# An antibody against an arginine-rich face of holo-[acyl-carrier-protein] synthase

A phenylalanine sits just beyond a cluster of arginines on a helical face of the target, holo-[acyl-carrier-protein] synthase from Alphaproteobacteria. Its aromatic ring and their positive charges confronted the binder, an antibody Fv, with two kinds of chemistry side by side.

Target sequence: MGSVIIGAGTDLCYIERIRRSLRRFGDAYLEQLFTKDERAPHGSGVDLATFYTRAFCGKEACAKALGTGLANGVGWRDIEVLQTQNCATLRLSNGAFERLRQLTPTGRRATLHVTCASDQQMAQAFVVISAF

Starting antibody: VH: QITLKESGPTLVKPTQTLTLTCTFSGFSLSTFPYGLSWIRQPPGKALEWLASIQQKDDKDYNPSLKSRLTVTKDTSKNQVVLTMTNMDPVDTATYYCARLFYSGFGYWGQGTLVTVSS VL: DIQMTQSPSSLSTSVGDRVTITCRASQDIGDFLAWYQQKPGKAPKLLIYDANNLQSGVASRFSGSGSGTDFTFTISSLQPEDVATYFCQQDLTDDLTFGQGTKLEIK

Modelled complex:
Amino acid sequence: MGSVIIGAGTDLCYIERIRRSLRRFGDAYLEQLFTKDERAPHGSGVDLATFYTRAFCGKEACAKALGTGLANGVGWRDIEVLQTQNCATLRLSNGAFERLRQLTPTGRRATLHVTCASDQQMAQAFVVISAF
Amino acid sequence: QITLKESGPTLVKPTQTLTLTCTFSGFSLSTFPYGLSWIRQPPGKALEWLASIQQKDDKDYNPSLKSRLTVTKDTSKNQVVLTMTNMDPVDTATYYCARLFYSGFGYWGQGTLVTVSS
Amino acid sequence: DIQMTQSPSSLSTSVGDRVTITCRASQDIGDFLAWYQQKPGKAPKLLIYDANNLQSGVASRFSGSGSGTDFTFTISSLQPEDVATYFCQQDLTDDLTFGQGTKLEIK
Repeated sequence: MGSVIIGAGTDLCYIERIRRSLRRFGDAYLEQLFTKDERAPHGSGVDLATFYTRAFCGKEACAKALGTGLANGVGWRDIEVLQTQNCATLRLSNGAFERLRQLTPTGRRATLHVTCASDQQMAQAFVVISAF
Repeated sequence: QITLKESGPTLVKPTQTLTLTCTFSGFSLSTFPYGLSWIRQPPGKALEWLASIQQKDDKDYNPSLKSRLTVTKDTSKNQVVLTMTNMDPVDTATYYCARLFYSGFGYWGQGTLVTVSS
Repeated sequence: DIQMTQSPSSLSTSVGDRVTITCRASQDIGDFLAWYQQKPGKAPKLLIYDANNLQSGVASRFSGSGSGTDFTFTISSLQPEDVATYFCQQDLTDDLTFGQGTKLEIK
């Protein structure tokens, strides 16, 4: 009930950045940034550039909320943005998880919330980390 | 240490075909999503992108030159080869190979000057 | 294709001065712009990518700004080793294009 916000972050990204990278580098680009669990469902019909840009923004926003950026032991694959049709969740591992533990007050548990939105040109993400 | 080096003829006669080889080390096109590009610079003029080749053998060519250009790779030798047909004196330039990943060309070869004259 | 126009074509200034170079794209390129330094007889060196991100190992006196069609490159305090030609490059489309260059000299 008495929760506190221990981090917040936002990010805005051109969808063409990811579309361009997919065109240039293909699946190898996705393997550098995304885990297997983050991949778009096979045959889903989703626009892949939009799908992965939403996840990209989520990772950036989360890294900002952690206070590290995607640096200092926090890698792209350490912050997973798991997307369903109507929502996304965050799963942290390795350096990202360790940083979350450092931020979380003793005796409390952290909850991460992510919201992603997009139009035809841009994707945006907002992340809040709270402890209760 | 990442290096790239261009090799090939420095003098070519008009109408001949130019073949340049970029030999690289410190990374592999077979394991990372790097692109290699050919870029030229006529003396005193702007840089001009020519062609790119990716890990998956995906290729892109400058639209104004694409009928004259072919790019190929040999991943076992860490080489990328540019072929440019029907050379003309206006094609006199320093030819560079450079590595592209994500955004910008972070690594360049030293370049090789190719002079086209009779 | 996308035309990149730099201004000025040349610039002469003193050590310690602030240097500003501009680049204009013929169409909206978002933030897909890079800045390079090229010394005579050498290959270009990437300084700035995505309009405002400093490449690893590049001195903090270099910076970039802008989006859309108008971009600015800045050297906060000119050093003797900064004498070079500077190029912008759009990275939005696969047919990459470069500006014509700005030659920077010390008075």

Every structure was generated by a model, and every effect on binding was computed rather than measured. Each variant was made from, and compared with, the baseline, meaning the best design up to that point. Antibody residues are labelled heavy or light and numbered sequentially along each chain.

## The heavy-chain loops and CDR-L1

The first variant combined heavy Phe32Leu/Tyr102Phe with light Asp31Trp. The starting antibody could not be placed reliably on the target, so the old residues had no assignable contacts. The variant ranked lower. Its placement was also uncertain, leaving no structural explanation.

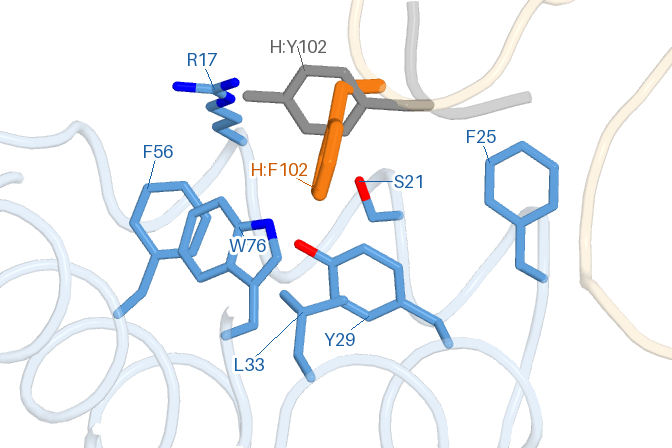
Heavy Tyr102Phe is shown near target Phe25, Tyr29 and Leu33, with the old side chain gray, the new one orange and target residues blue. In every panel, a dashed line is a polar contact in that particular model; the text counts only contacts that most of the models share.

Heavy Pro33Gly/Gln55Ser/Ser103Val altered all three heavy-chain loops, again at positions with unknown partners. By the model, this antibody was less likely to bind than the start. No dependable arrangement emerged, and the loss could not be traced to any one replacement.

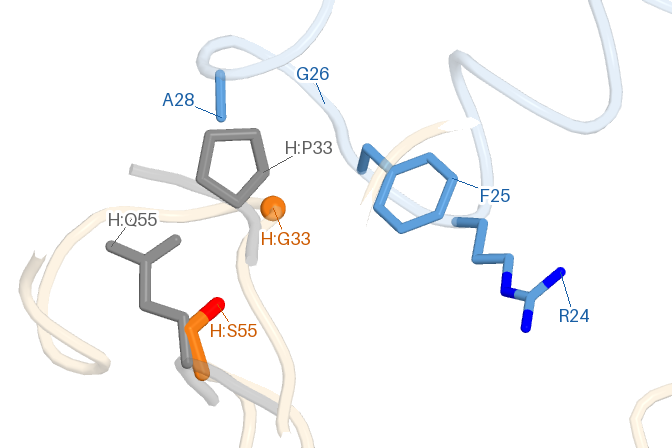
Heavy Pro33Gly/Gln55Ser is shown near target Arg24, Phe25 and Ala28, with the old binder laid onto the new pose.

Light Gly30Leu added a branched hydrocarbon side chain to CDR-L1, where the glycine's contacts were undefined. It ranked higher and became the baseline. The complex now had a credible geometry, with the leucine resting against target Tyr14 and Glu16. Covering the tyrosine ring and the glutamate's methylene groups probably gave the loop a foothold that glycine could not offer.

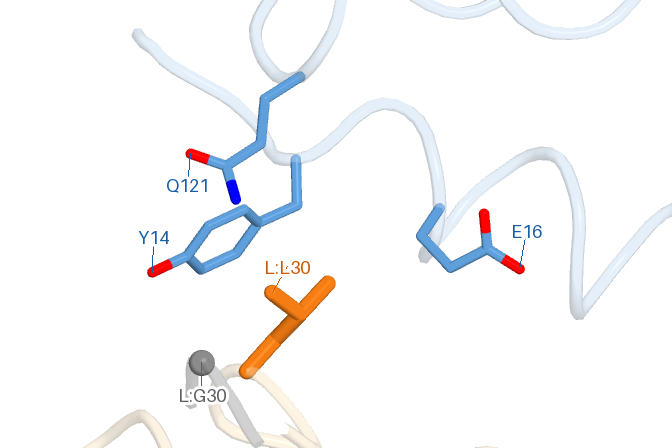
Light Gly30Leu is shown with target Tyr14, Glu16 and Gln121.

## CDR-L3, CDR-H3 and the arginine cluster

Light Asp91Glu lengthened an acidic residue that had formed salt bridges and backbone hydrogen bonds with target Arg20 and Arg24. The modelled interaction became far weaker, and the antibody lost its well-defined placement. Since the charge was unchanged, geometry was the likely cause: an extra methylene may have pushed the carboxylate out of register with the arginines.

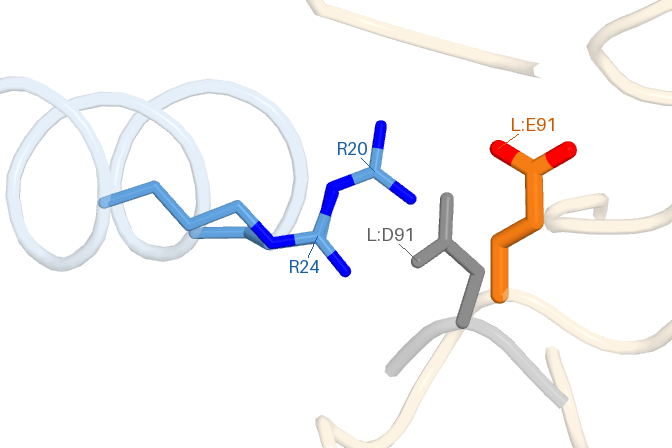
Light Asp91Glu appears beside target Arg20 and Arg24.

Next came heavy Leu100Thr/Ser103His with light Leu30Ile. In the baseline, heavy Leu100 lay against target Arg24, heavy Ser103 hydrogen-bonded to target Arg20, and light Leu30 covered target Tyr14 and Glu16. The combination was expected to reduce affinity greatly. No trustworthy contacts could be read from it, though disturbing several contact points at once may have been too much to absorb.

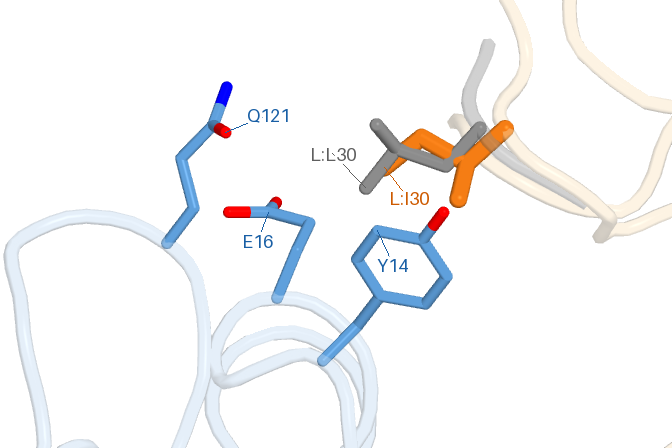
Light Leu30Ile is drawn with target Tyr14, Glu16 and Gln121.

Heavy Pro33Leu was paired with light Leu92Ile/Asp94Asn. The proline had nestled against target Phe25, Ala28 and Gln32. Light Leu92 had touched target Glu16 and made a backbone hydrogen bond to target Arg23, while light Asp94 formed salt bridges with target Arg23 and Arg24. This variant ranked lower and could not be positioned with confidence. Neutralizing an acid beside the arginines was a plausible cost, as was losing the rigid proline, but their effects were not separated.

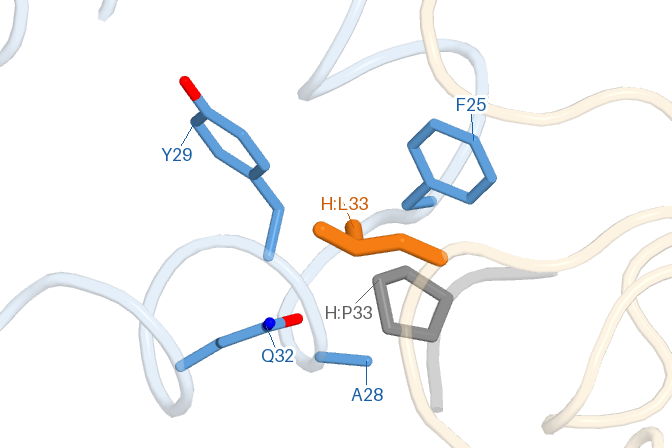
Heavy Pro33Leu is shown among target Phe25, Ala28, Tyr29 and Gln32.

## Around target Phe25 and Arg17

Heavy Gln54Tyr/Lys56His/Phe101Gly changed residues with little hold on the target: the glutamine grazed target Arg24, and the others had no consistent partner. The modelled interaction grew stronger, and all three replacements were carried forward.

Heavy Tyr54 now lay against target Arg24 and Phe25, while heavy His56 leaned on that phenylalanine and hydrogen-bonded to its backbone. Heavy Gly101 only brushed it, and heavy Ser103 lost its hydrogen bond to target Arg20. Flat rings suit both phenyl and guanidinium groups, and removing a lysine may have eased repulsion, although no single replacement could be credited.

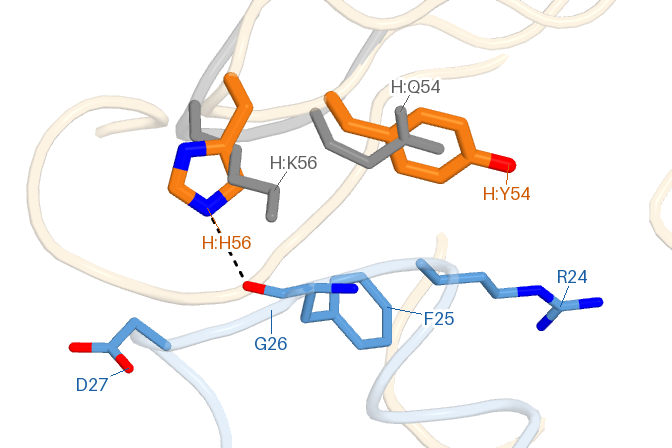
Heavy Gln54Tyr/Lys56His appears with target Arg24, Phe25, Gly26 and Asp27.

Heavy Ser103Asp came with light Phe32Pro/Asp50Asn. The serine had skimmed target Arg17 and Arg20, the phenylalanine had covered target Glu16, Arg17 and Arg20, and the aspartate had pressed against target Arg17 in a salt bridge. The model judged the variant less likely to bind.

The antibody shifted. Heavy Asp103 found no stable partner, light Pro32 touched only target Arg17, and light Asn50 hydrogen-bonded to target Arg17 and Glu60. Heavy Asp58 and Asp60 gained salt bridges to target Arg23, but heavy Tyr102 lost its backbone hydrogen bond to target Arg20, and CDR-L1 lost some packing on target Tyr14 and Glu16. The new bonds apparently did not repay those losses.

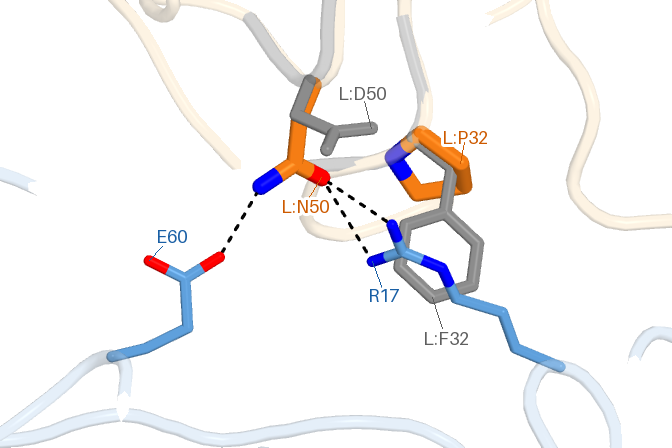
Light Phe32Pro/Asp50Asn is shown with target Arg17 and Glu60, with the old binder superimposed on the new pose.

## CDR-H2 and its neighbours

In heavy Phe32Gly/Gln55Ser/Asp58Lys, the old phenylalanine and glutamine had only grazed target Gln32 and Ala28, respectively, and the aspartate had no lasting contact. The set was expected to enhance affinity, and it became the baseline.

Heavy Lys58 lay along target Arg23, heavy Gly32 and Ser55 brushed target Ala28, and light Phe32 lost its packing against target Arg20. A lysine beside an arginine is electrostatically unpromising, although their hydrocarbon stems can pack together. These contacts did not clearly explain the gain.

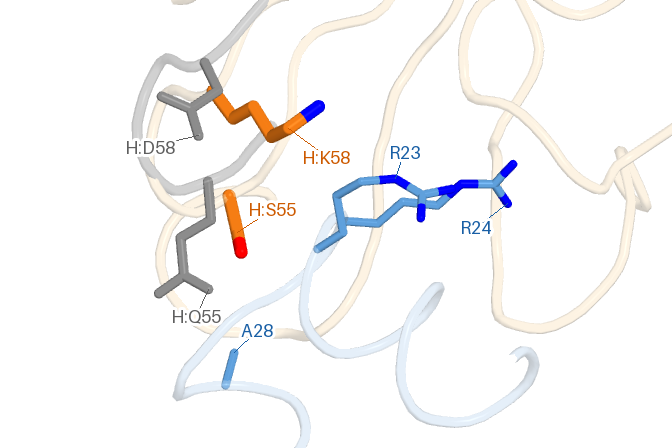
Heavy Gln55Ser/Asp58Lys is drawn near target Arg23, Arg24 and Ala28.

Heavy His56Ile/Gly101Thr was combined with light Thr93Ser. The histidine had rested on target Phe25, the glycine had skimmed target Arg24 and Phe25, and the light-chain threonine had made a backbone hydrogen bond to target Arg24. The ranking hardly moved, so the baseline stayed. Heavy Ile56 packed against target Arg24 instead, and heavy Thr101 grazed target Phe25. Light Ser93 kept the backbone bond, which presumably did not need threonine's methyl group.

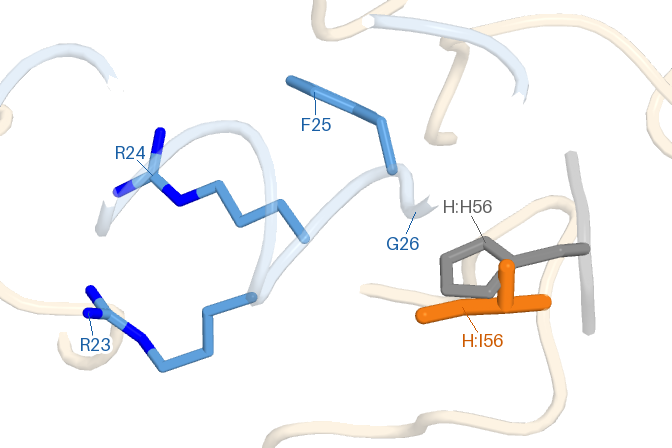
Heavy His56Ile appears beside target Arg23, Arg24, Phe25 and Gly26.

Another variant joined heavy His56Ile/Asp57Gly to light Phe32Ile. Beforehand, the histidine touched target Phe25, the aspartate had no regular partner, and light Phe32 contacted target Glu16 and Arg17. Predicted affinity was about the same, and the replacements were not kept. Heavy Ile56 made only glancing contacts, heavy Gly57 made no steady ones, and light Ile32 retained target Arg17. New packing of heavy Pro33 on target Tyr29 and heavy Tyr102 on target Phe25 may have offset the losses, which included light Leu92's backbone bond to target Arg23.

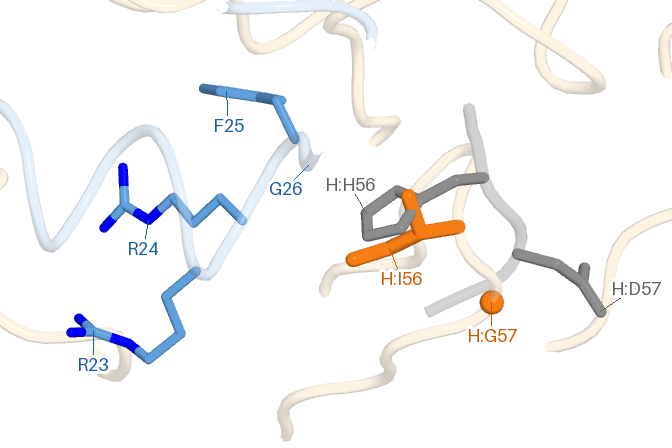
Heavy His56Ile/Asp57Gly is shown along target Arg23 through Gly26.

## Packing across the helical face

Heavy Leu100Ile moved the branch point of a side chain that had leaned on target Arg24. The modelled interaction was essentially unchanged, and leucine stayed. The isoleucine only brushed target Phe25, while light Phe32 regained target Arg20, suggesting that the leucine's exact contact was dispensable.

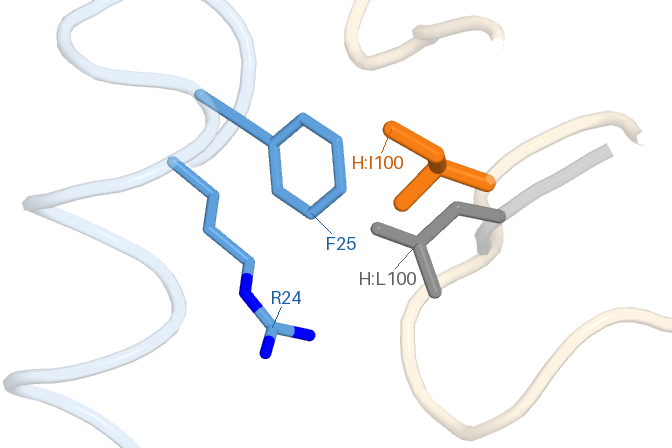
Heavy Leu100Ile is drawn with target Arg24 and Phe25.

Heavy Tyr34Phe accompanied light Leu30Ile/Phe32Tyr. Heavy Tyr34 had grazed target Phe25, light Leu30 had covered target Tyr14 and Glu16, and light Phe32 had met target Glu16 and Arg17. The variant ranked far lower.

Light Ile30 kept only target Glu16, and light Tyr32 lay against target Arg17 and Arg20. Light Asp31 also left target Tyr14, light Thr93 lost its backbone bond to target Arg24, and light Asp94 lost its salt bridge to target Arg23. Despite new heavy-chain contacts, these conservative replacements together seemed to loosen the light chain's grip.

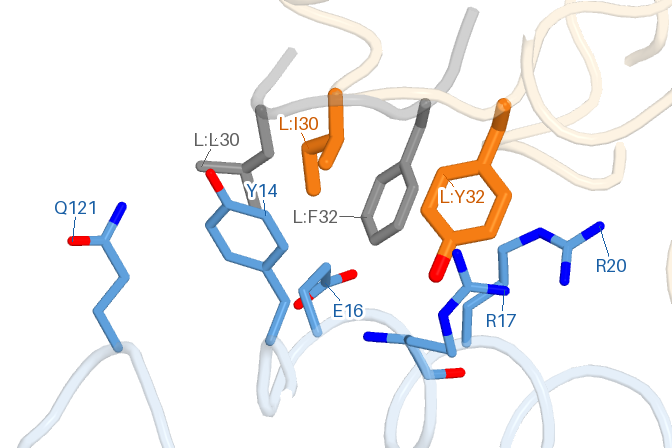
Light Leu30Ile/Phe32Tyr appears with target Tyr14, Glu16, Arg17 and Arg20.

Heavy Tyr54Trp enlarged the ring lying against target Arg24 and Phe25. By the model, binding was about as likely as before, so tyrosine remained. Tryptophan kept the same partners, and heavy Tyr102 gained contact with target Phe25. The smaller ring probably already covered the useful surface.

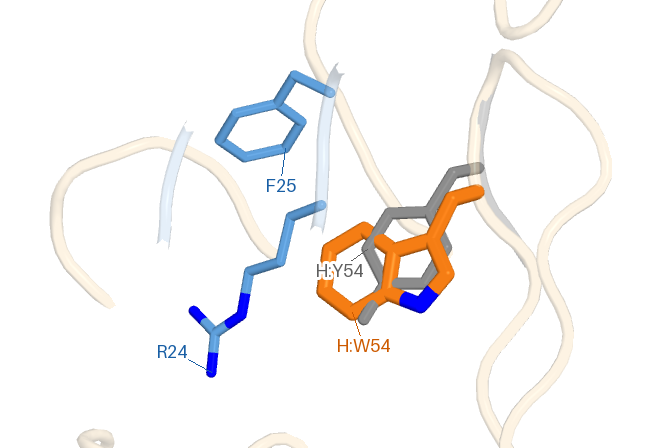
Heavy Tyr54Trp is shown against target Arg24 and Phe25.

## CDR-H1, CDR-H3 and the helix beyond target Phe25

Heavy Gly35Thr/Tyr102Gly was tried with light Phe32Ser. Heavy Gly35 had skimmed target Phe25, and light Phe32 had rested on target Glu16 and Arg17. Heavy Tyr102 had packed against target Tyr29, hydrogen-bonded to target Gln32 and made a backbone bond to target Arg20. A large reduction in affinity was predicted.

New hydrogen bonds linked heavy Thr35 and Gly102 to target Arg24, and light Ser32 to target Arg20. However, the tyrosine's side-chain contacts vanished, heavy Tyr54 left target Phe25, and light Thr93 lost its bond to target Arg24. Extra polar contacts, which must compete with water, probably could not make up for the aromatic packing.

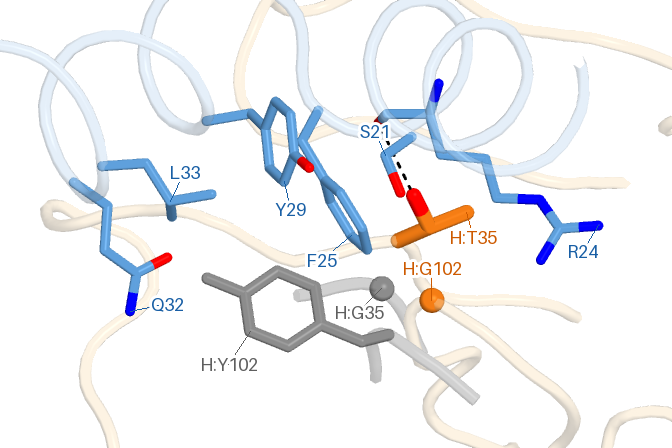
Heavy Gly35Thr/Tyr102Gly is drawn among target Arg24, Phe25, Tyr29 and Gln32.

Heavy Thr31Arg placed a long, positive side chain where threonine had just reached target Ala28. It ranked about level with the baseline and was not adopted. The arginine formed a salt bridge with target Glu31, whose benefit may have been cancelled by the cost of desolvating and ordering the pair.

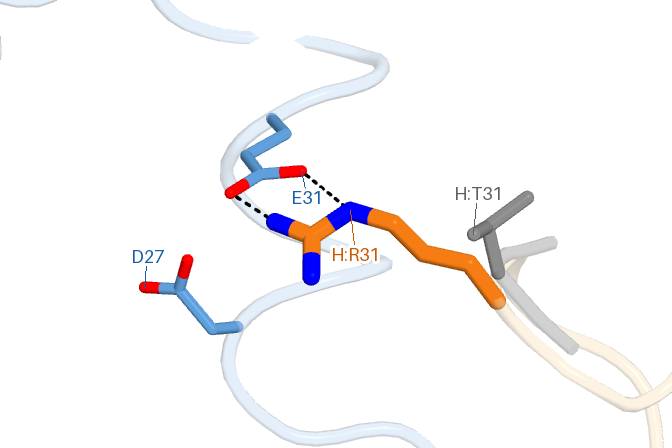
Heavy Thr31Arg appears near target Asp27 and Glu31.

## The interface as a whole

The best design carried light Gly30Leu and heavy Phe32Gly/Gln54Tyr/Gln55Ser/Lys56His/Asp58Lys/Phe101Gly. It ranked far higher than the start, although its predicted interface was only moderately confident.

Final antibody: VH: QITLKESGPTLVKPTQTLTLTCTFSGFSLSTGPYGLSWIRQPPGKALEWLASIYSHDKKDYNPSLKSRLTVTKDTSKNQVVLTMTNMDPVDTATYYCARLGYSGFGYWGQGTLVTVSS VL: DIQMTQSPSSLSTSVGDRVTITCRASQDILDFLAWYQQKPGKAPKLLIYDANNLQSGVASRFSGSGSGTDFTFTISSLQPEDVATYFCQQDLTDDLTFGQGTKLEIK

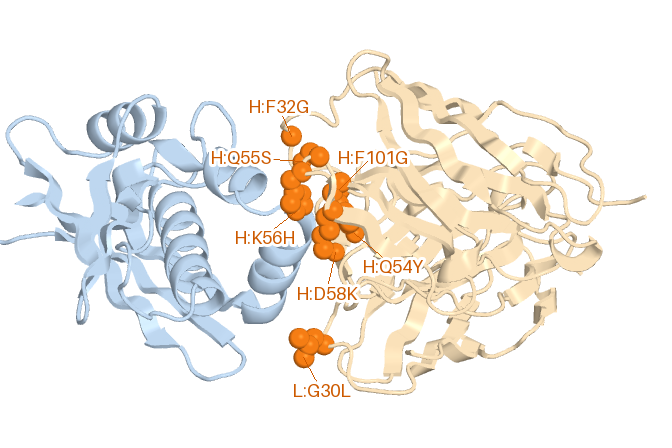
The whole final complex is shown with the target pale blue, the antibody pale orange and the side chains that differ from the start as orange spheres.

The predictions favored short acidic side chains facing the arginines: light Asp31 and Asp50 at target Arg17, light Asp91 at target Arg20 and Arg24, and light Asp94 at target Arg23 and Arg24. Backbone hydrogen bonds along CDR-L3 accompanied these salt bridges.

Around the charges, they favored hydrophobic and aromatic packing. Light Leu30 on target Tyr14 and Glu16 was the only gain isolated to one replacement. Light Phe32 covered target Glu16 and Arg17, heavy Pro33, Tyr54 and His56 gathered around target Phe25, and heavy Tyr102 reached target Tyr29 and Gln32. There was room for tryptophan at heavy 54, isoleucine at heavy 100 and, in combinations, isoleucine at heavy 56 or light 32.

The clearest thing to avoid was lengthening light Asp91 to glutamate. Combinations that neutralized the light-chain acids, replaced heavy Pro33 or Tyr102, or put isoleucine at light 30 also ranked lower, though the blame was shared. Overall, the model favored keeping matched charges and close packing over trading them for new polar contacts.